The target was a phage head-tail connector protein from Bacilli: MNDIQLEKIKRRLGIDVEDKLEDKLIEDLVNDAESYFKALVGTAEIDKKYHFIIENVVYKLYGRKA

The starting nanobody, numbered sequentially like the target, was: QVQLVESGGGLVQPGGSLRLSCAASGIISDIIGGGWYRQAPGKQRELVARSIDDSSTEYADSVKGRFTISRDNDKSTVYLQMNSLKPEDTAVYYCNILGIRRGRLSLLHSWGQGTQVTVSS

This is the structural model for those sequences.
Amino acid sequence: MNDIQLEKIKRRLGIDVEDKLEDKLIEDLVNDAESYFKALVGTAEIDKKYHFIIENVVYKLYGRKA
Amino acid sequence: QVQLVESGGGLVQPGGSLRLSCAASGIISDIIGGGWYRQAPGKQRELVARSIDDSSTEYADSVKGRFTISRDNDKSTVYLQMNSLKPEDTAVYYCNILGIRRGRLSLLHSWGQGTQVTVSS
């Protein structure tokens, strides 16, 4: 996962980019979502067009954390 | 953890219809995506239909216009409506579902055990 994707997800979640408290959690959620998505579509790499789906999945998972 | 349960398979004449069901109730709370795959004897499993969120639906060329994937979110179930069946559609059909595990902060990608579809006179 690259820094651009993490920053974009944090903005969508309403988390200040400089707030690193939950970076590990978010990275784990992204990695989980990417791994399961690759298994679903049967590819080794996630096409850029699917990035918003990964972000939506992470958004849903994070919101259930509460 | 139990595998997904496919149902709706069976023997049908050419031109007939079947509806396959893939139930994840009690296991998955939110369906992210789901798909149907099939495997004929001696062949590799191939994609038949896949639906990802509300934004992407994909069909194998051989089933376009004849098969329709859908889902019922309230029942956590994915369906495959198969119309105008041909002998070459004969295979074991497997479903898979990617979703959020019920009661957990995690994802689950699971397969069914398969249901036989046979199209023969």

Every structure and binding effect described here came from computation, not experiment.

The way I saw it, the first candidate, Ser29Ala with Leu98Ile, was a predicted loss for binding. In the nanobody's CDR1, Ser29 had only grazed target Arg64, while Leu98 in CDR3 had rested against target Tyr36 and Leu40. Isoleucine branches closer to the backbone and may have fitted that patch poorly, but no reliable structure emerged to check this.

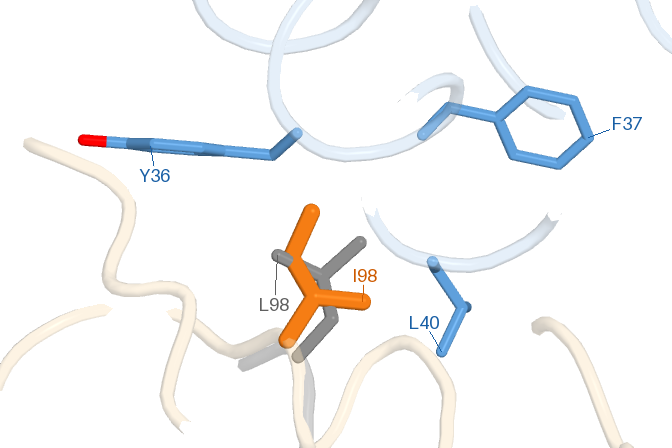
Leu98Ile beside target Tyr36, Phe37 and Leu40, with the old side chain gray, the new one orange and target residues blue. Each close-up shows one of several predicted models, with close polar atoms joined by dashes; some don't hold up in repeat predictions, and the text doesn't count them.

Per the model, binding after Leu98Tyr and Ile100Asp moved downward from the running best. The nanobody's Ile100 had lain against target Lys60, Leu61 and Arg64. Aspartate might seem suited to those basic neighbors, but their long carbon stems also offer nonpolar surface. With the pose uncertain, the bulkier Tyr98 was equally suspect.

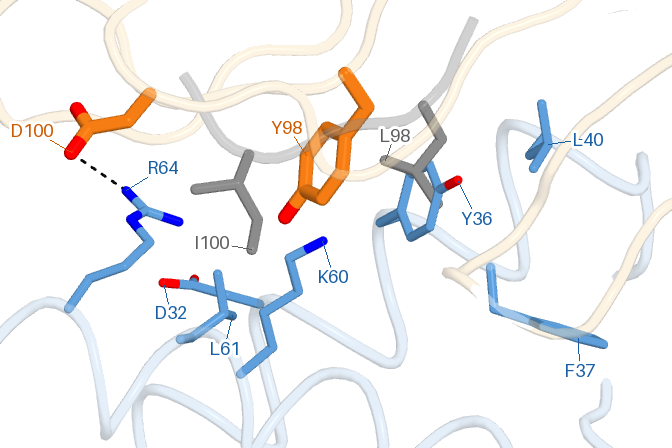
Leu98Tyr and Ile100Asp with target Tyr36, Leu40, Lys60, Leu61 and Arg64.

The Ile52Trp variant's predicted binding paralleled the running best. In CDR2, Ile52 had nestled among target Phe37, Leu40 and Ile53. Tryptophan kept the position hydrophobic, but the complex could not be placed with confidence, and isoleucine stayed.

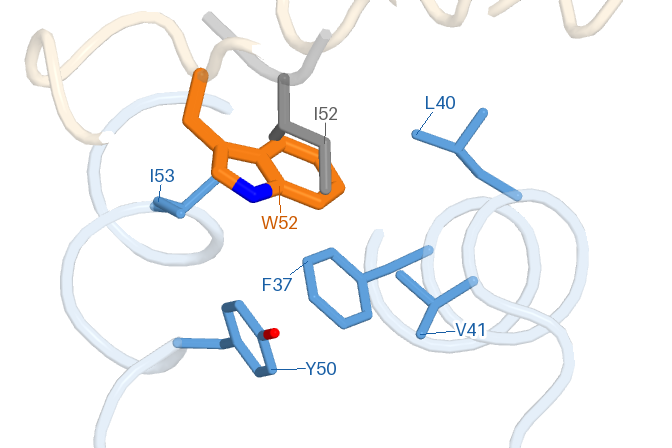
Ile52Trp among target Phe37, Leu40, Val41, Tyr50 and Ile53.

Ile100Tyr with His109Asn was predicted to be a setback. The pair altered two CDR3 contacts, Ile100 near target Leu61 and His109 against target Tyr36, Ala39 and Leu40. Crowding at the first or loss of a ring at the second could have been responsible, though no dependable pose supported either reading.

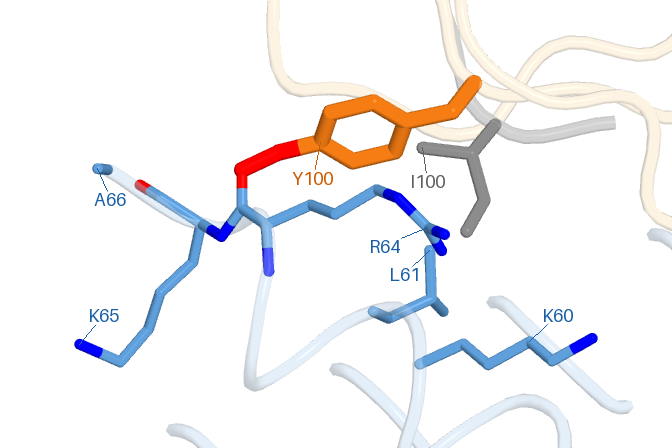
Ile100Tyr near target Lys60, Leu61, Arg64 and Lys65.

I read Asn96Val as a non-event for modelled binding. Both side chains at this CDR3 position merely brushed target Leu40. Farther along the loop, Leu105 traded target Lys65 for Ala33 and Tyr36, while the nanobody's Leu107 left target Ala33 and Val57. These shifts may have cancelled out, and the starting design remained the running best.

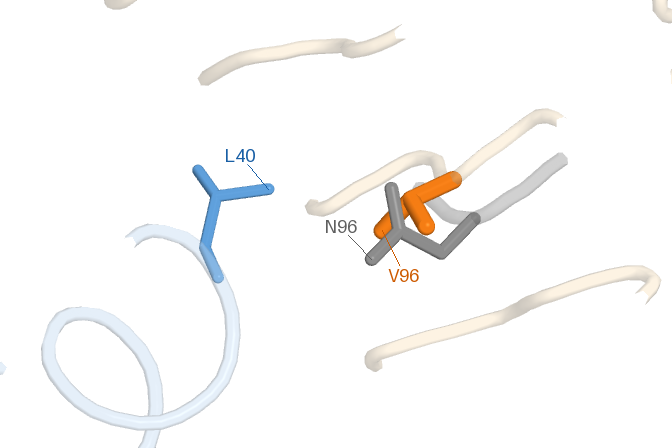
Asn96Val next to target Leu40.

After Arg104Gly and Leu105Ser, computed binding moved upward, and both CDR3 mutations were carried forward. Arg104 had lacked a steady partner, whereas Gly104 made a backbone hydrogen bond to target Arg64. Residue 105 went from touching target Leu61 and Lys65 to leaning on Arg64. Smaller side chains perhaps let the loop settle around that arginine, but neither mutation was tested alone.

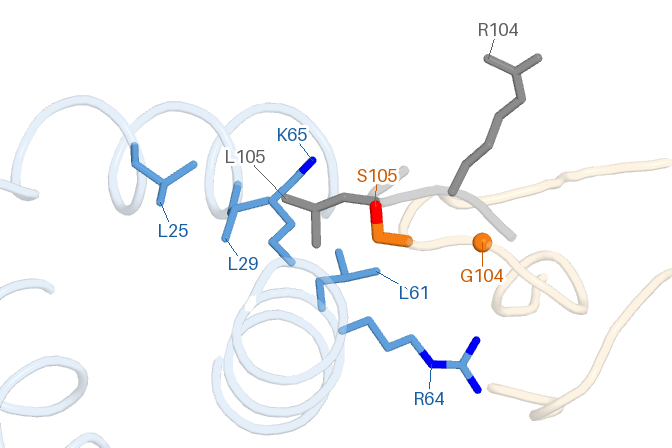
Arg104Gly and Leu105Ser with target Leu61, Arg64 and Lys65.

The Ser56Ile variant outperformed the running best in predicted binding and replaced it. The CDR2 serine had scarcely reached target Tyr50, while isoleucine packed against both Tyr50 and Ile53, plausibly burying more hydrophobic surface. New hydrogen bonds joined nanobody Glu58 to target Tyr50 and nanobody Asn96 to the target's Leu40 backbone, although the nanobody's Arg101 backbone lost its bond to target Arg64.

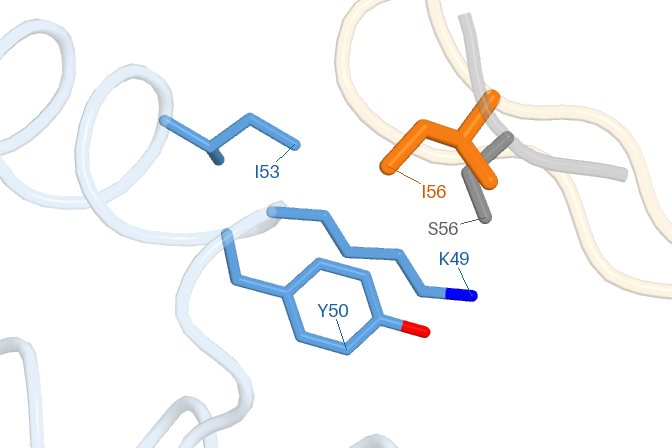
Ser56Ile beside target Lys49, Tyr50 and Ile53.

Gly33Ile was likely a setback, by the model's account. The CDR1 glycine had hardly met target Leu40, and isoleucine gained packing on both Leu40 and Phe37. However, the nanobody's framework Tyr37 and CDR2 Arg50 lost their hydrogen bonds to the target backbone at Leu40 and Val41. I inferred that the added bulk wedged those partners apart.

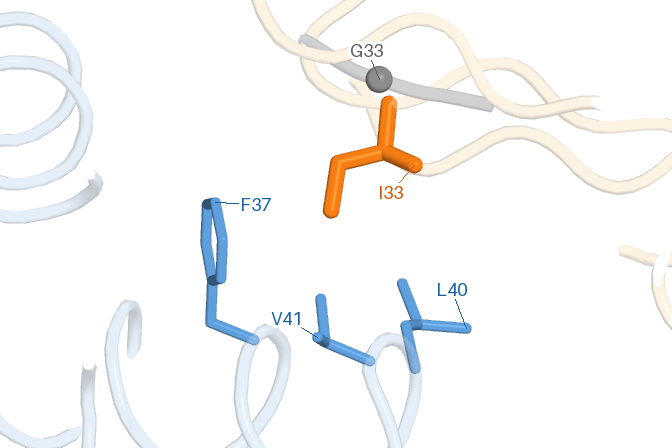
Gly33Ile facing target Phe37, Leu40 and Val41.

As I saw it, Ser29Leu made little difference to predicted binding, and it was not kept. By then the nanobody's Ser29 was hydrogen-bonded to target Arg64, and leucine, lacking a hydroxyl, found no lasting contact. Compensation may have come from nanobody Arg101 regaining its backbone bond to that arginine and Leu107 reaching target Asp32.

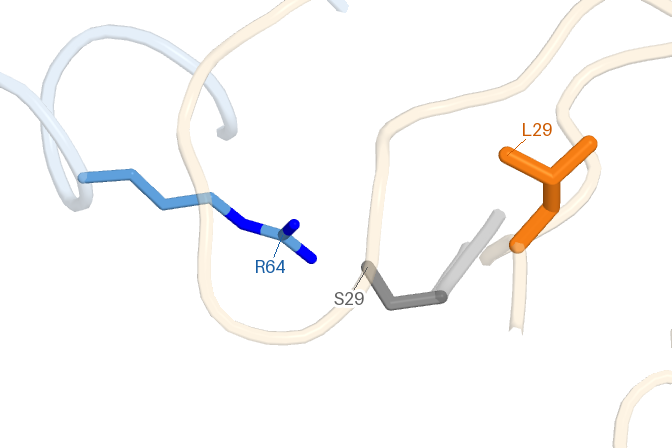
Ser29Leu near target Arg64.

Per the model, Ile97Leu with Leu107Asn sent binding sharply downward. In CDR3, Ile97 had made no consistent target contact, but Leu107 had sat among target Ala33, Tyr36, Val57 and Leu61. A polar amide on that nonpolar patch seemed the likelier cause, although without a trustworthy structure I could not exclude an effect of residue 97 on loop shape.

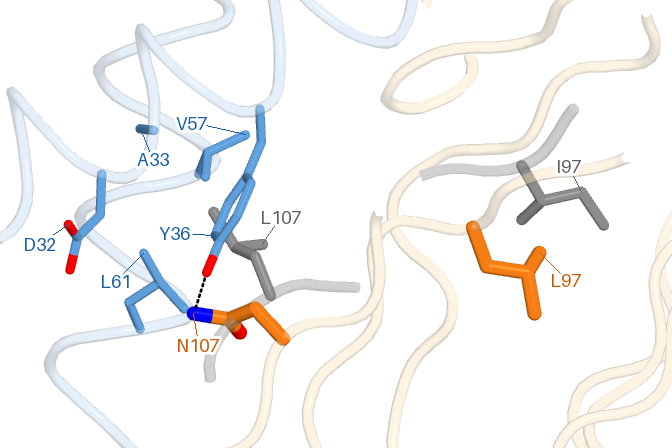
Leu107Asn and Ile97Leu with target Ala33, Tyr36, Val57 and Leu61.

The candidate carrying Ile52Trp and Arg101Lys fell far short of the running best in computed binding. Tryptophan added target Leu40 and Val41 to isoleucine's contacts with Phe37 and Ile53, while residue 101 still only skimmed target Arg64. Yet nanobody Arg50 and Asn96 lost their hydrogen bonds to the target backbone. Crowding was plausible, but Ile52Trp alone had been neutral earlier, so the lysine or the intervening mutations may have mattered.

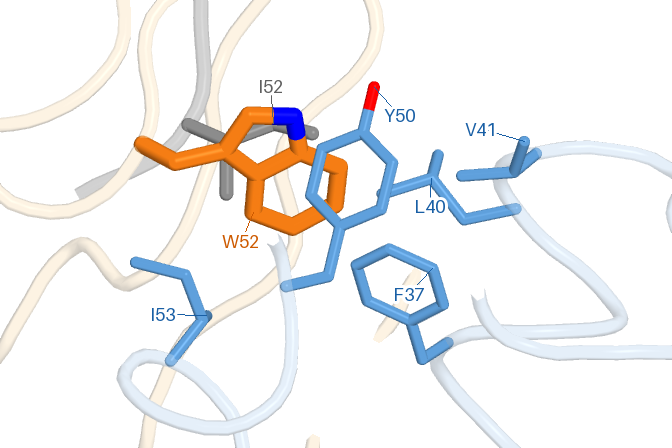
Ile52Trp with target Phe37, Leu40, Val41 and Ile53.

Gly33Asp with Asn96Tyr came out as a major predicted setback. Both nanobody positions had bordered target Leu40, with Asn96 bonded to its backbone. The pair brought in charge and bulk while removing the bonding amide, any of which could have hurt; the resulting geometry was unresolved.

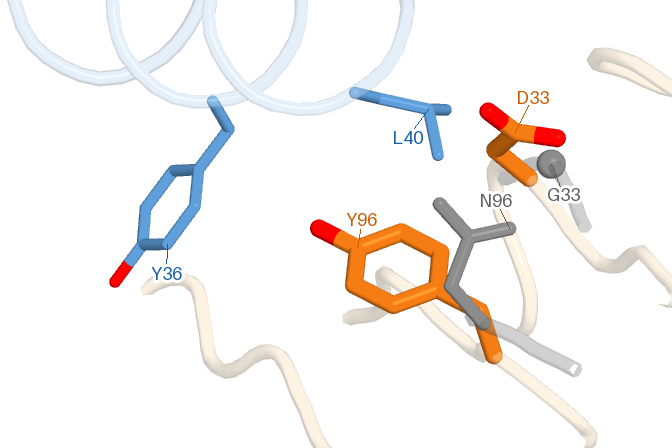
Gly33Asp and Asn96Tyr near target Tyr36 and Leu40.

To my eye, Leu98Lys with Ser105Phe was a heavy loss for modelled binding. Lysine put a charge where the nanobody's leucine had covered target Tyr36 and Leu40, and phenylalanine put a large ring where serine had met target Arg64 and Lys65. I suspected the cost of burying that charge, but had no convincing pose and no way to separate the two.

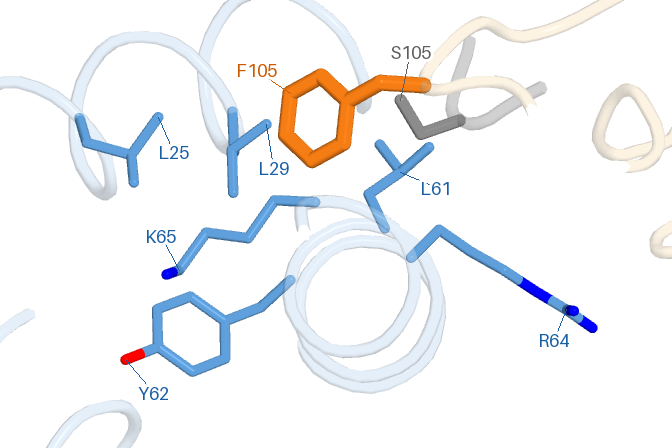
Ser105Phe near target Leu61, Tyr62, Arg64 and Lys65.

With Ile56Ser and Arg101Tyr, computed binding dropped steeply. The reversion removed the side chain that had covered target Tyr50 and Ile53, presumably surrendering the earlier gain. Nanobody Arg101 had only glanced off target Arg64, and the model was too uncertain to show what tyrosine did there.

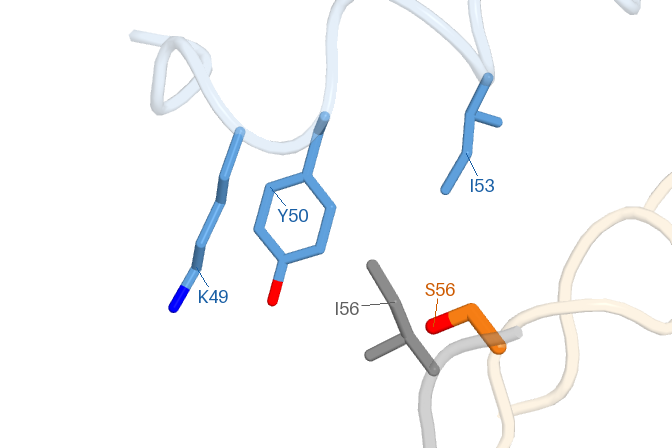
Ile56Ser beside target Lys49, Tyr50 and Ile53.

The Ser29Pro and Ser55Val variant roughly matched the running best in predicted binding, without displacing it. Proline gave up the hydrogen bond to target Arg64, and valine in CDR2, like serine, stayed at the fringe of target Ile53. Gains elsewhere, including a salt bridge from nanobody Asp53 to target Lys60, may have balanced the loss.

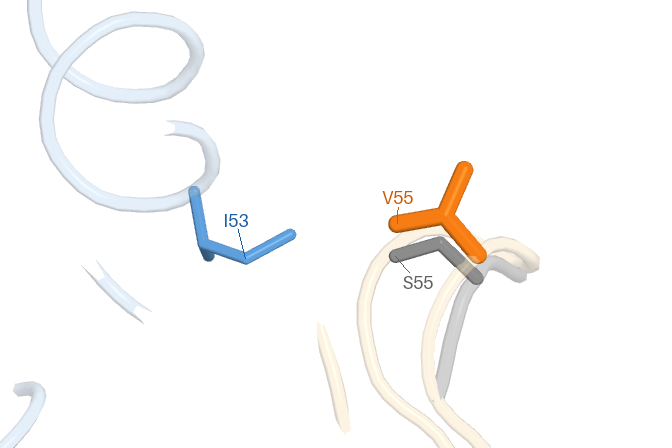
Ser55Val next to target Ile53.

Ile52Leu with Ser106Asp was predicted to be an improvement, and became the running best. Leucine kept target Phe37 and exchanged Ile53 for Val41 and Tyr50. Nanobody Asp53 and Ile56 both picked up target Phe52, with Ile56 leaving target Ile53. Residue 106 remained marginal to target Leu61, so I leaned toward CDR2 repacking as the explanation, though an added negative charge near the target's basic residues could also have helped.

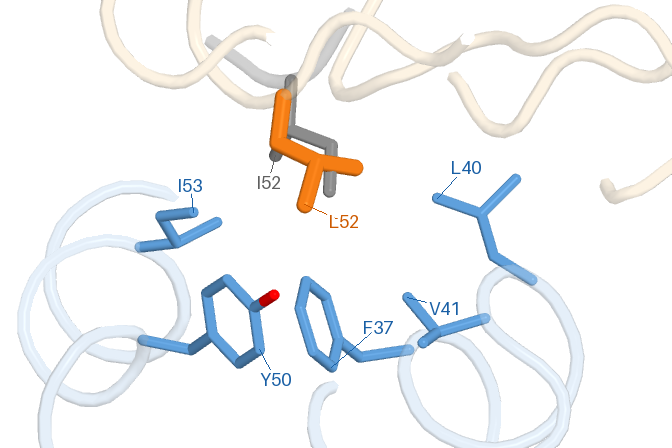
Ile52Leu among target Phe37, Leu40, Val41, Tyr50 and Ile53.

I took Ile56Ser with Gly104Arg as a loss for predicted binding, and neither was retained. Serine abandoned target Tyr50 and Phe52, and nanobody Asp53 lost its packing and its hydrogen bond to target Asn56. New salt bridges to target Lys60 apparently did not compensate. Nanobody Arg104 preserved the backbone bond to target Arg64, which therefore did not require glycine and left position 56 the likelier cause.

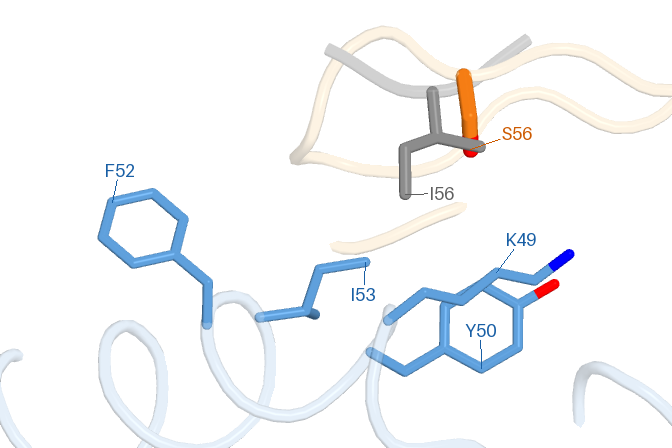
Ile56Ser with target Lys49, Tyr50, Phe52 and Ile53.

The overall best carried Ile52Leu, Ser56Ile, Arg104Gly, Leu105Ser and Ser106Asp. Its interface was confidently modelled, and its predicted binding far exceeded that of the start.

Its sequence was: QVQLVESGGGLVQPGGSLRLSCAASGIISDIIGGGWYRQAPGKQRELVARSLDDSITEYADSVKGRFTISRDNDKSTVYLQMNSLKPEDTAVYYCNILGIRRGGSDLLHSWGQGTQVTVSS

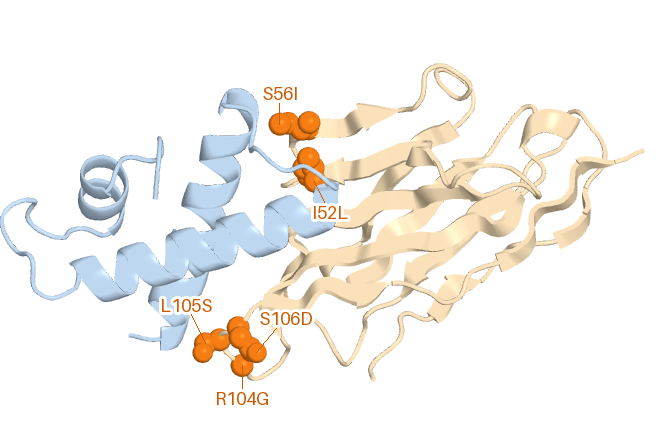
The whole final complex, with the target pale blue, the nanobody pale orange and the mutated side chains as orange spheres.

Taken together, the predictions favored medium-sized aliphatic side chains against this target's helices. In CDR2, Leu52 and Ile56 covered target Phe37, Val41, Tyr50 and Phe52, with Ser56Ile the only gain isolated by a single mutation. In CDR3, Leu98 and the ring of His109 covered target Tyr36 and Leu40, while nanobody Ile100 and Leu107 met around target Leu61. Candidates with polar or charged replacements at those CDR3 positions all fared worse, though always with a second mutation present.

The predictions also favored keeping the hydrogen bonds from nanobody Tyr37, Arg50 and Asn96 to the target's Leu40 and Val41 backbone. Elsewhere, the nanobody's acidic Asp30 and Glu58 paired with target Arg64 and Lys49, and small residues at nanobody positions 104 and 105 sat well beside that arginine, whereas position 29 tolerated change. The changes to avoid were shrinking the nanobody's Ile56 to serine, putting charge into its hydrophobic contacts, and adding bulk at Gly33, where extra packing came at the expense of hydrogen bonds to the target backbone.